# A minibinder against a Nocardioides EVE domain-containing protein

Target sequence: MATTIDEGNLGAWLLKCNPAVYDLRAAVDAGVDYVDSWSVRPGYRAEMMAPGQKAVLWVSGDGTRMARGIWGVGWVRGRVRPADAEGAGFWTDQGARRSVRMAIALWIPVLAEPVTVKEIRAAGVTDLEVLRMPQGSNPSWISQAQLAVLEHLLPEWPTEPRGSAK

Starting binder sequence: MSELERRFRRIVEDLAEEHRRALAESGPEDLVAVYIVDLNGERYRVVIDLDKNTGRVIRILPGSVELVYRQRLPRR

Predicted complex (target, then binder):
């Protein structure tokens, strides 16, 4: 089983959102339709991330505020760059203070209904990295084989409006 | 109750019974089951959760999803 990610096995990047660090529920309630950036750890994965690759938003944590699972499907929009404070309005105080990292530009619409961990396991995908190593840094990933199964539960990958203004 | 809602109820009840039967035969418990159902050109994710005793019907759209039906399931 390959543990090194390459273009031959990458299905999608996975960005973890811990509700104790970023209040996604509050963001959604305030009308945020999509996630436009996320912090990632510097390294070979961040250097691999590129526009046009698939990305998912994953909610982690203990499941009490939000069900754990996939809460969005979308795209990487840019290369990794130094993070800034813009777009951090729903970070908790701890999240905001952990500021210094790299960021990746994204377009990930938030789903009205998640695909929960229980649903993912019921579909036969039990070995996602995010489940095996929940304390790992962003980004995690989904292999092409895993994604092929999960796509049965997900919408068709959405098309970002041209010009990103519309 | 609308006619479409009655169809969703029948689908949920049929799939819940199917899943209960599967659990009884196999022994191992996966209390949550997910089914993909095509109905009138639309695709739905039907989630039978025998842990929470709920059935949900979620329409799968291009780029999004929508919860269109939910019901409580009997424990038996």
């Amino acid at each position: 089983m390959a543990t090194t990610i390459d273009e031959g096995n990458l299905g999608a990047w996975l960005l973890k959102c811990n509700p104790a660090v970023y209040d996604l529920r509050a963001a959604v309630d305030a009308g945020v339709d999509y996630v436009d950036s996320w912090s990632v750890r510097p390294g070979y994965r961040a250097e691999m991330m590129a526009p046009g690759q698939k990305a998912v938003l994953w909610v982690s944590g203990d499941g009490t505020r939000m069900a754990r699972g996939i809460w969005g499907v979308g795209w990487v929009r840019g290369r990794v760059r130094p993070a800034d404070a813009e777009g951090a309005g729903f970070w908790t105080d701890q999240g905001a203070r952990r500021s210094v990292r790299m960021a990746i530009a994204l377009w990930i619409p938030v789903l009205a209904e998640p695909v929960t961990v229980k649903e993912i396991r019921a579909a036969g995908v039990t070995d996602l990295e995010v489940l095996r190593m929940p304390q790992g840094s962003n980004p995690s990933w989904i292999s092409q084989a895993q994604l092929a199964v999960l796509e049965h539960l997900l919408p068709e990958w959405p098309t970002e409006p041209r010009g990103s203004a519309k | 109750m609308s006619e479409l809602e009655r169809r969703f109820r029948r689908i949920v009840e049929d799939l819940a019974e199917e899943h209960r039967r599967a659990l009884a035969e196999s022994g191992p418990e996966d209390l949550v089951a997910v089914y993909i159902v095509d109905l009138n050109g639309e695709r739905y994710r039907v989630v039978i959760d025998l842990d929470k005793n709920t059935g949900r019907v979620i329409r799968i759209l291009p780029g999004s999803v929508e919860l269109v039906y939910r019901q409580r399931l009997p424990r038996r």

The site on this EVE domain-containing protein spans two loop segments, within P109–V115 and L154–T159, and the helical residues K118, E119, A122, H152 and L153. The 76-residue binder meets it with four strands and their loops; residues numbered above 100 always belong to the target. All structures and effects reported here come from computer prediction, not measurement.

## Strands 3 and 4 and the neighbouring loops

With L61M+P62R, the modelled interface deteriorates sharply. L61, on strand 3, originally grazes target P155 and E156, and loop residue P62 just reaches E156. The variant has no reliable predicted placement, so neither change can be assessed separately, and the starting binder remains the working design.

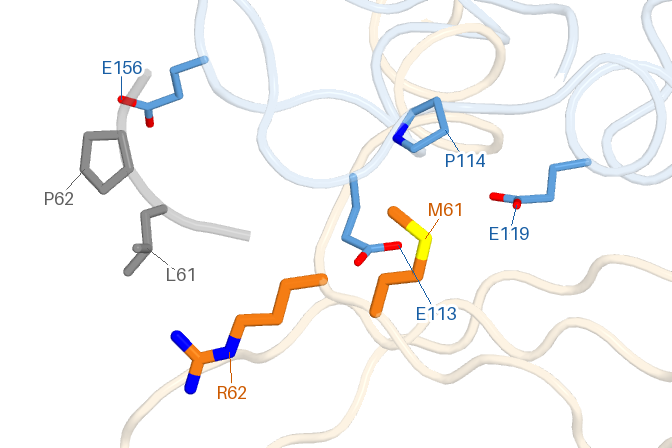
L61M+P62R overlaid on the earlier pose, with old side chains gray, new ones orange and target E113, P114, E119 and E156 blue. Only one of the repeated predictions is pictured each time, with dashes for its possible hydrogen bonds; a bond that most other predictions lack is treated as absent in the text.

F8L+P62R also brings a large deterioration in the modelled interface. F8 lies in helix 1 without a steady target contact, and the binding pose again becomes uncertain. The shared loss of proline may loosen the loop in this sequence, although an indirect effect of F8L is also possible.

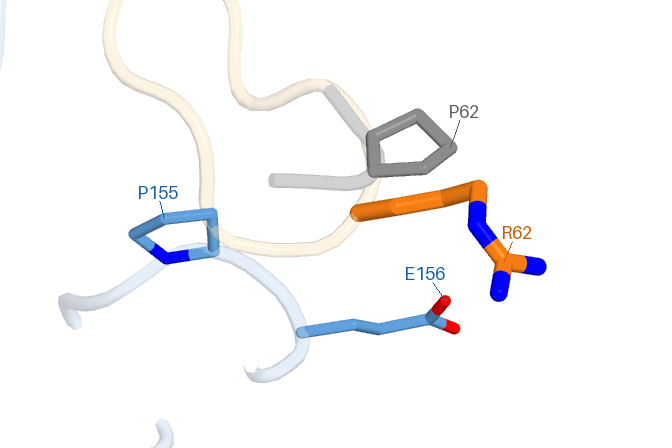
P62R overlaid on the earlier pose beside target P155 and E156.

Under D30Q+V65T, the modelled interface deteriorates. Loop position 30 makes no lasting contact in either form. On strand 4, V65 packs against target L111, E113 and P155, whereas threonine keeps only E113 and adds a hydrogen bond to its backbone. That bond probably does not make up for the lost nonpolar packing.

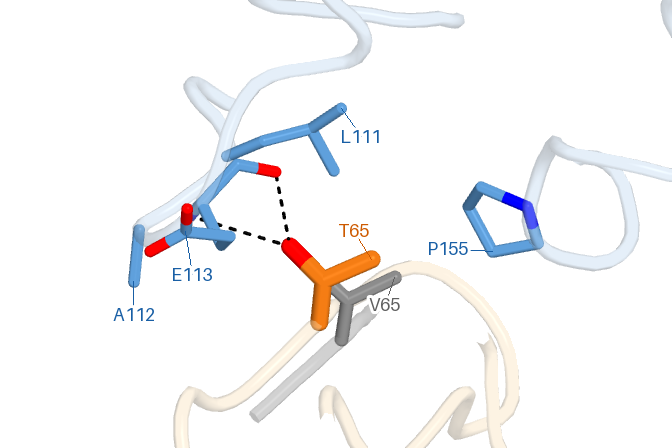
V65T among target L111, A112, E113 and P155.

The modelled interface deteriorates with D51E+L61R. The longer acid at loop position 51 retains the salt bridge to target K118, and R61 skims P155 and E156 as leucine did. These contacts do not explain the decline.

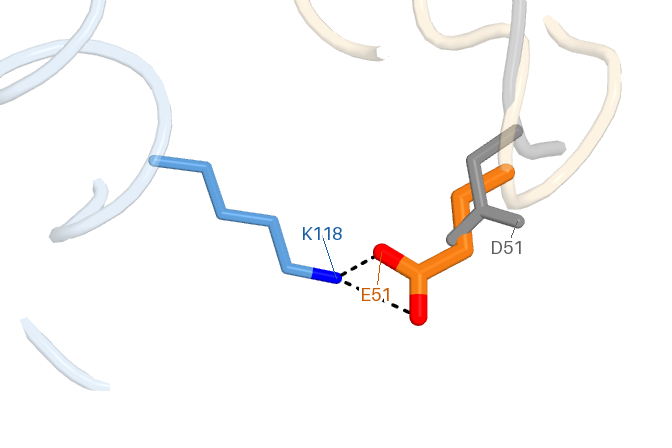
D51E next to target K118.

A33K+S64D makes the modelled interface deteriorate markedly. On strand 1, K33 loses alanine's faint contact with target A122. On strand 4, D64 exchanges serine's light touch on P155 for a hydrogen bond to the A112 backbone, while neighbouring V65 stops packing on L111. The strand may have shifted, and an added acid may be unwelcome near target E113.

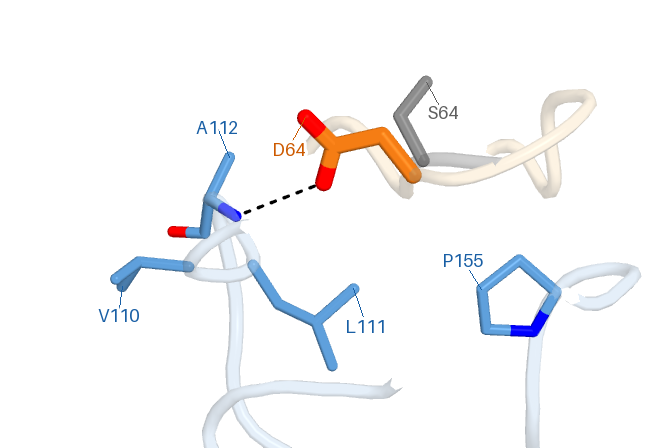
S64D with target V110, L111, A112 and P155.

## Strands 2 and 3

For R45L+L61I, the deterioration of the modelled interface is large. R45, on strand 2, hydrogen-bonds to the backbone of target P114 and L153, forms a salt bridge with E119 and packs against L153. Leucine cannot supply those polar interactions, which likely explains the absence of a dependable pose better than the change at the lightly engaged position 61.

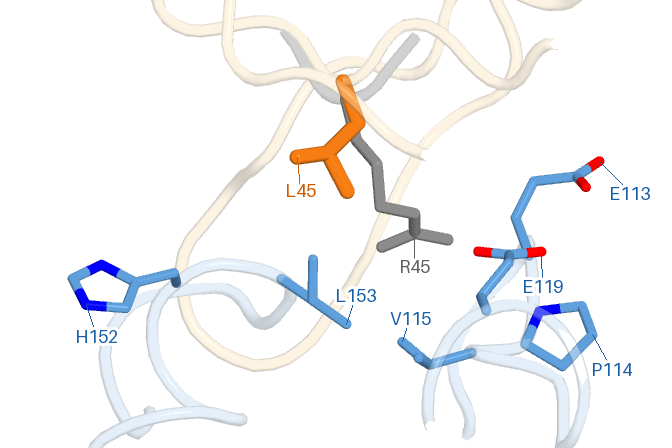
R45L overlaid on the earlier pose among target E113, P114, V115, E119, H152 and L153.

A22L+L61K causes the modelled interface to deteriorate. Position 22, in helix 1, has no steady target contact before or after. K61 only brushes target P155 and E156, so, like R61, it forms no salt bridge to the nearby acid. The cause of the decline is unclear.

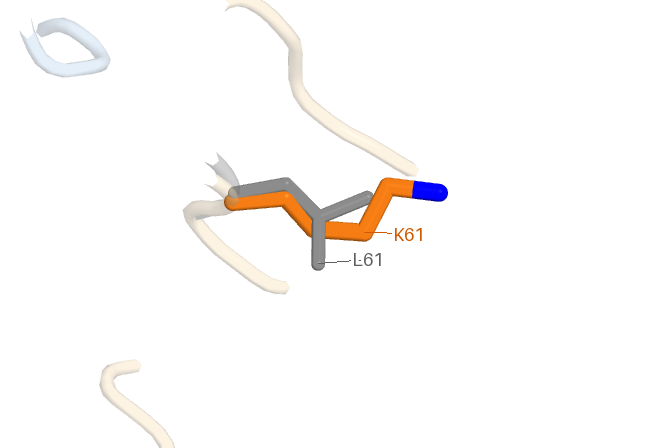
L61K, with no target residue close enough to be drawn.

With D30Q+R45Q, the modelled interface deteriorates severely. Position 30 was not in steady contact, so the missing arginine is the likelier reason that no pose is predicted with confidence. Glutamine can donate hydrogen bonds, but it is shorter and has no charge to pair with target E119.

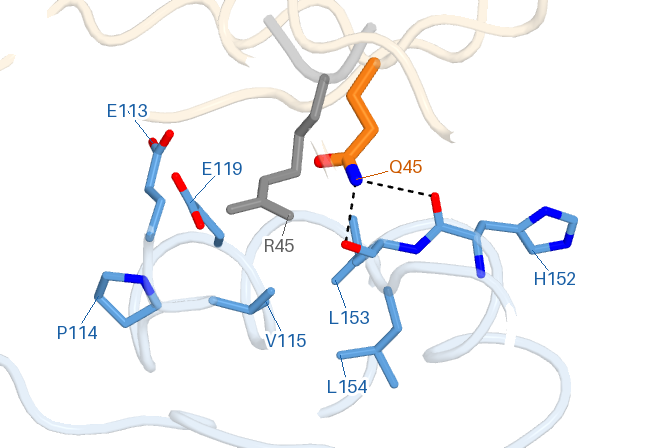
R45Q amid target E113, P114, V115, E119 and H152–L154.

The modelled interface improves with I60L+L61M, which becomes the working design. On strand 3, I60 packed against target P155, whereas L60 packs against L154; V65 also gains packing on A112. M61 remains at the fringe of P155 and E156. Leucine's different branching may seat the sheet better, although the two changes are not separated.

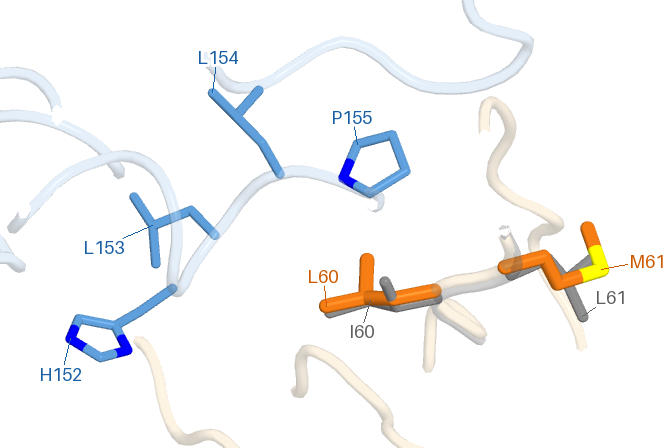
I60L+L61M beside target H152, L153, L154 and P155.

## Strand 1 and the loop facing K118

I36Y+D51Q leads to a steep deterioration of the modelled interface. I36, on strand 1, lightly touches target H152 and L153, where a tyrosine ring may not fit. Q51 meanwhile removes the charge that paired with K118. Either could account for the binder having no well-defined placement.

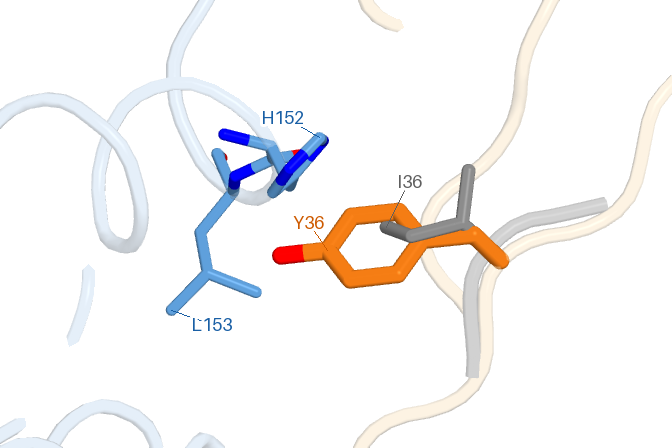
I36Y overlaid on the earlier pose near target H152 and L153.

Given V32N+I36R, the modelled interface again deteriorates greatly. V32, on strand 1, packed against target K118, and polar asparagine is a poor substitute for such a contact. Arginine, like tyrosine, adds bulk at position 36 near H152 and L153. With the pose unresolved, both explanations remain inferences.

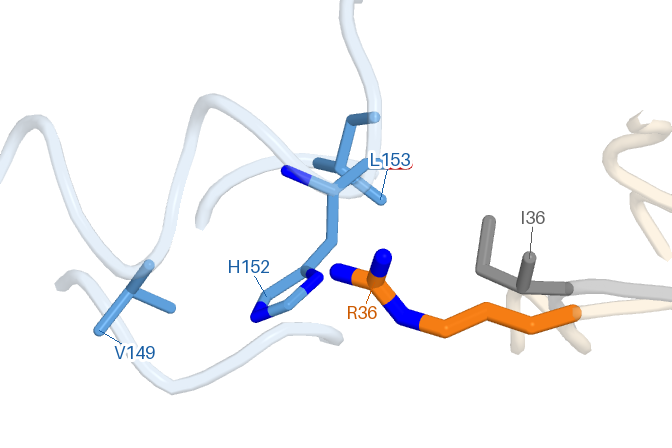
I36R overlaid on the earlier pose near target V149, H152 and L153.

A33R+K52D improves the modelled interface and is carried forward. R33 grazes target A122, much as alanine did. Loop residue K52, close to the like-charged K118 in the starting model, has no steady contact by this stage. D52 forms a salt bridge with K118, and binder D49 gains one too, although L60 loses its packing on L154. The charge reversal is the more plausible source of the gain.

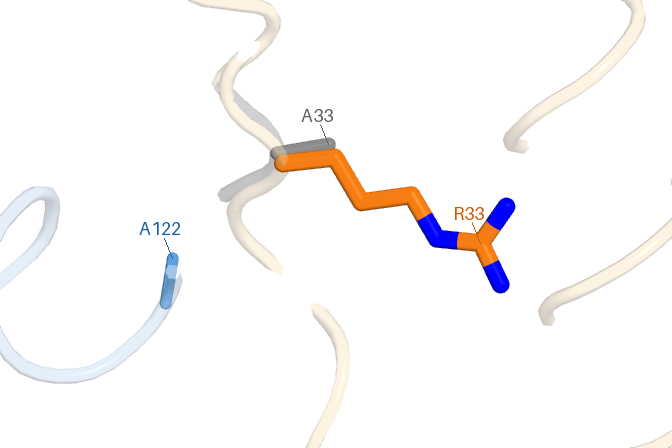
A33R next to target A122.

## Contacts along E113, E119 and E156

R56Y+G63N produces a large deterioration in the modelled interface. R56, on strand 3, forms salt bridges with target E113 and E119, which tyrosine cannot replace. Loop residue G63 makes a backbone-to-backbone hydrogen bond with E156, perhaps helped by glycine's conformational freedom. The prediction settles on no clear pose, leaving each change's share unknown.

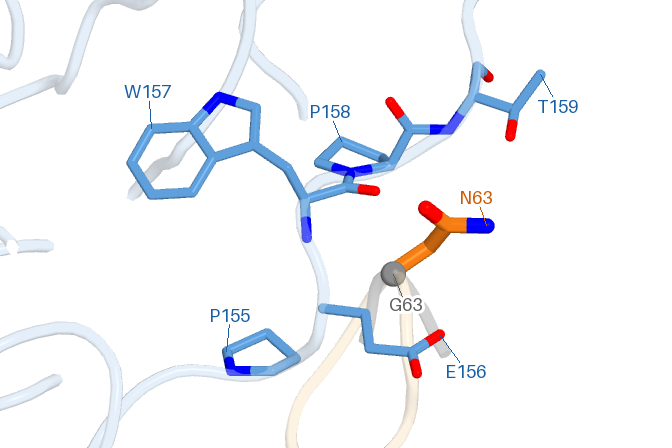
G63N overlaid on the earlier pose alongside target P155, E156, W157, P158 and T159.

The modelled interface deteriorates substantially with L60I+L67A. L60 had only light contacts with target H152–P155, and restoring isoleucine restores packing on P155. On strand 4, however, A67 hardly reaches E113, against which leucine packed. Losing that cover probably contributes, though the reversal at position 60 may also matter.

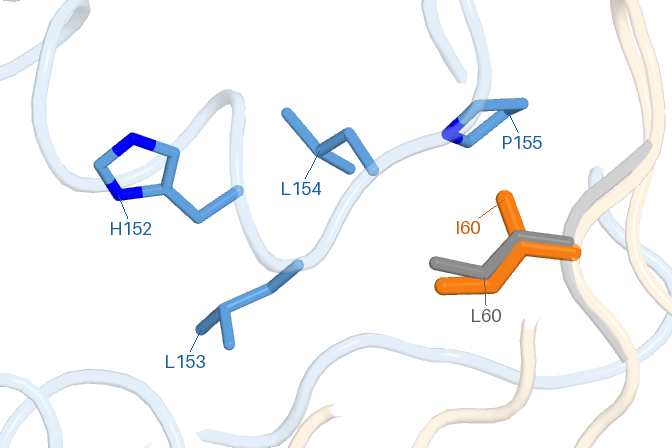
L60I beside target H152, L153, L154 and P155.

With D51E+P62R, the modelled interface improves, and this becomes the working design. E51 keeps the salt bridge to target K118. Where proline only brushed E156, R62 packs against it, forms a salt bridge with it and hydrogen-bonds to the W157 backbone. M61 gains a backbone-to-backbone hydrogen bond with E156, and L60 recovers its packing on L154.

These contacts point to R62 as the main contributor, yet both changes appeared in earlier designs that fared worse, including P62R alongside L61M. Their value evidently depends on the surrounding sequence; L60 or the added acid near K118 may help position the loop.

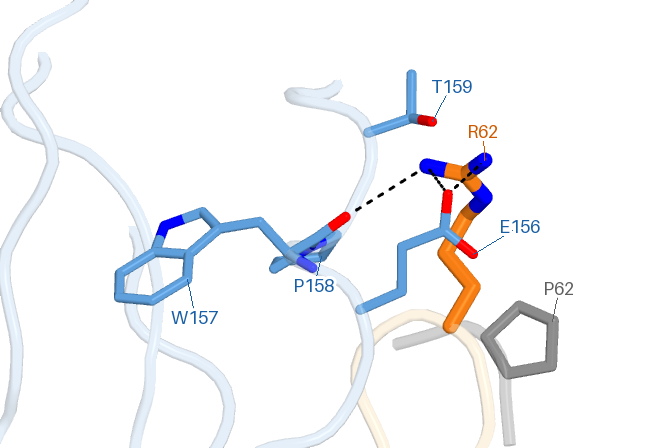
P62R with target E156, W157, P158 and T159.

After V34L+L67Y, the modelled interface deteriorates heavily. V34, on strand 1, packs against target E119 and L153, and L67 against E113. Both replacements are larger and may crowd these contacts, but there is no trustworthy pose to confirm this. Neither is kept.

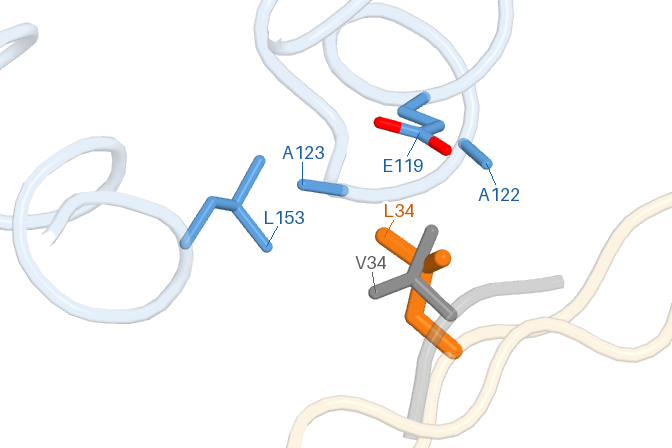
V34L among target E119, A122, A123 and L153.

## The complete interface

The best design carries A33R+D51E+K52D+I60L+L61M+P62R. Its modelled interface is greatly improved over the start and is predicted with confidence.

Final binder sequence: MSELERRFRRIVEDLAEEHRRALAESGPEDLVRVYIVDLNGERYRVVIDLEDNTGRVIRLMRGSVELVYRQRLPRR

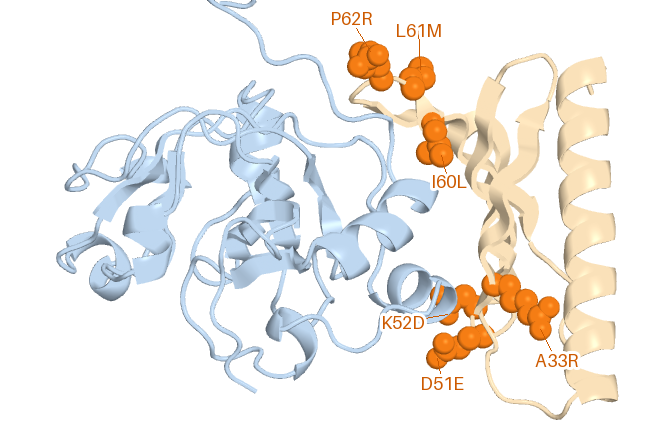
The final complex, with the target pale blue, the binder pale orange and side chains that differ from the start as orange spheres.

The predictions favor a binder that matches this target's charges locally. Arginines at binder positions 45 and 56 serve target E119 and E113, with R45 also bonding to the P114 and L153 backbone. Acids at 49, 51 and 52 surround K118. With these in place, arginine at 62 engages E156 and W157, flanked by backbone hydrogen bonds from M61 and G63.

Between the charges, the models favor moderately sized aliphatic side chains: V32 against target K118, V34 and V47 against E119, L60 against L154, V65 against A112, E113 and P155, and L67 against E113.

Changes to avoid, with the caution that all were tried in pairs, include removing the charge at 45, 51 or 56, replacing G63, enlarging 34 or 36, and either shrinking or enlarging L67. The same goes for polar residues at 32 or 65, an acid at 64 and basic residues at 61. A new hydrogen bond is not predicted to help when nonpolar packing is lost along with it.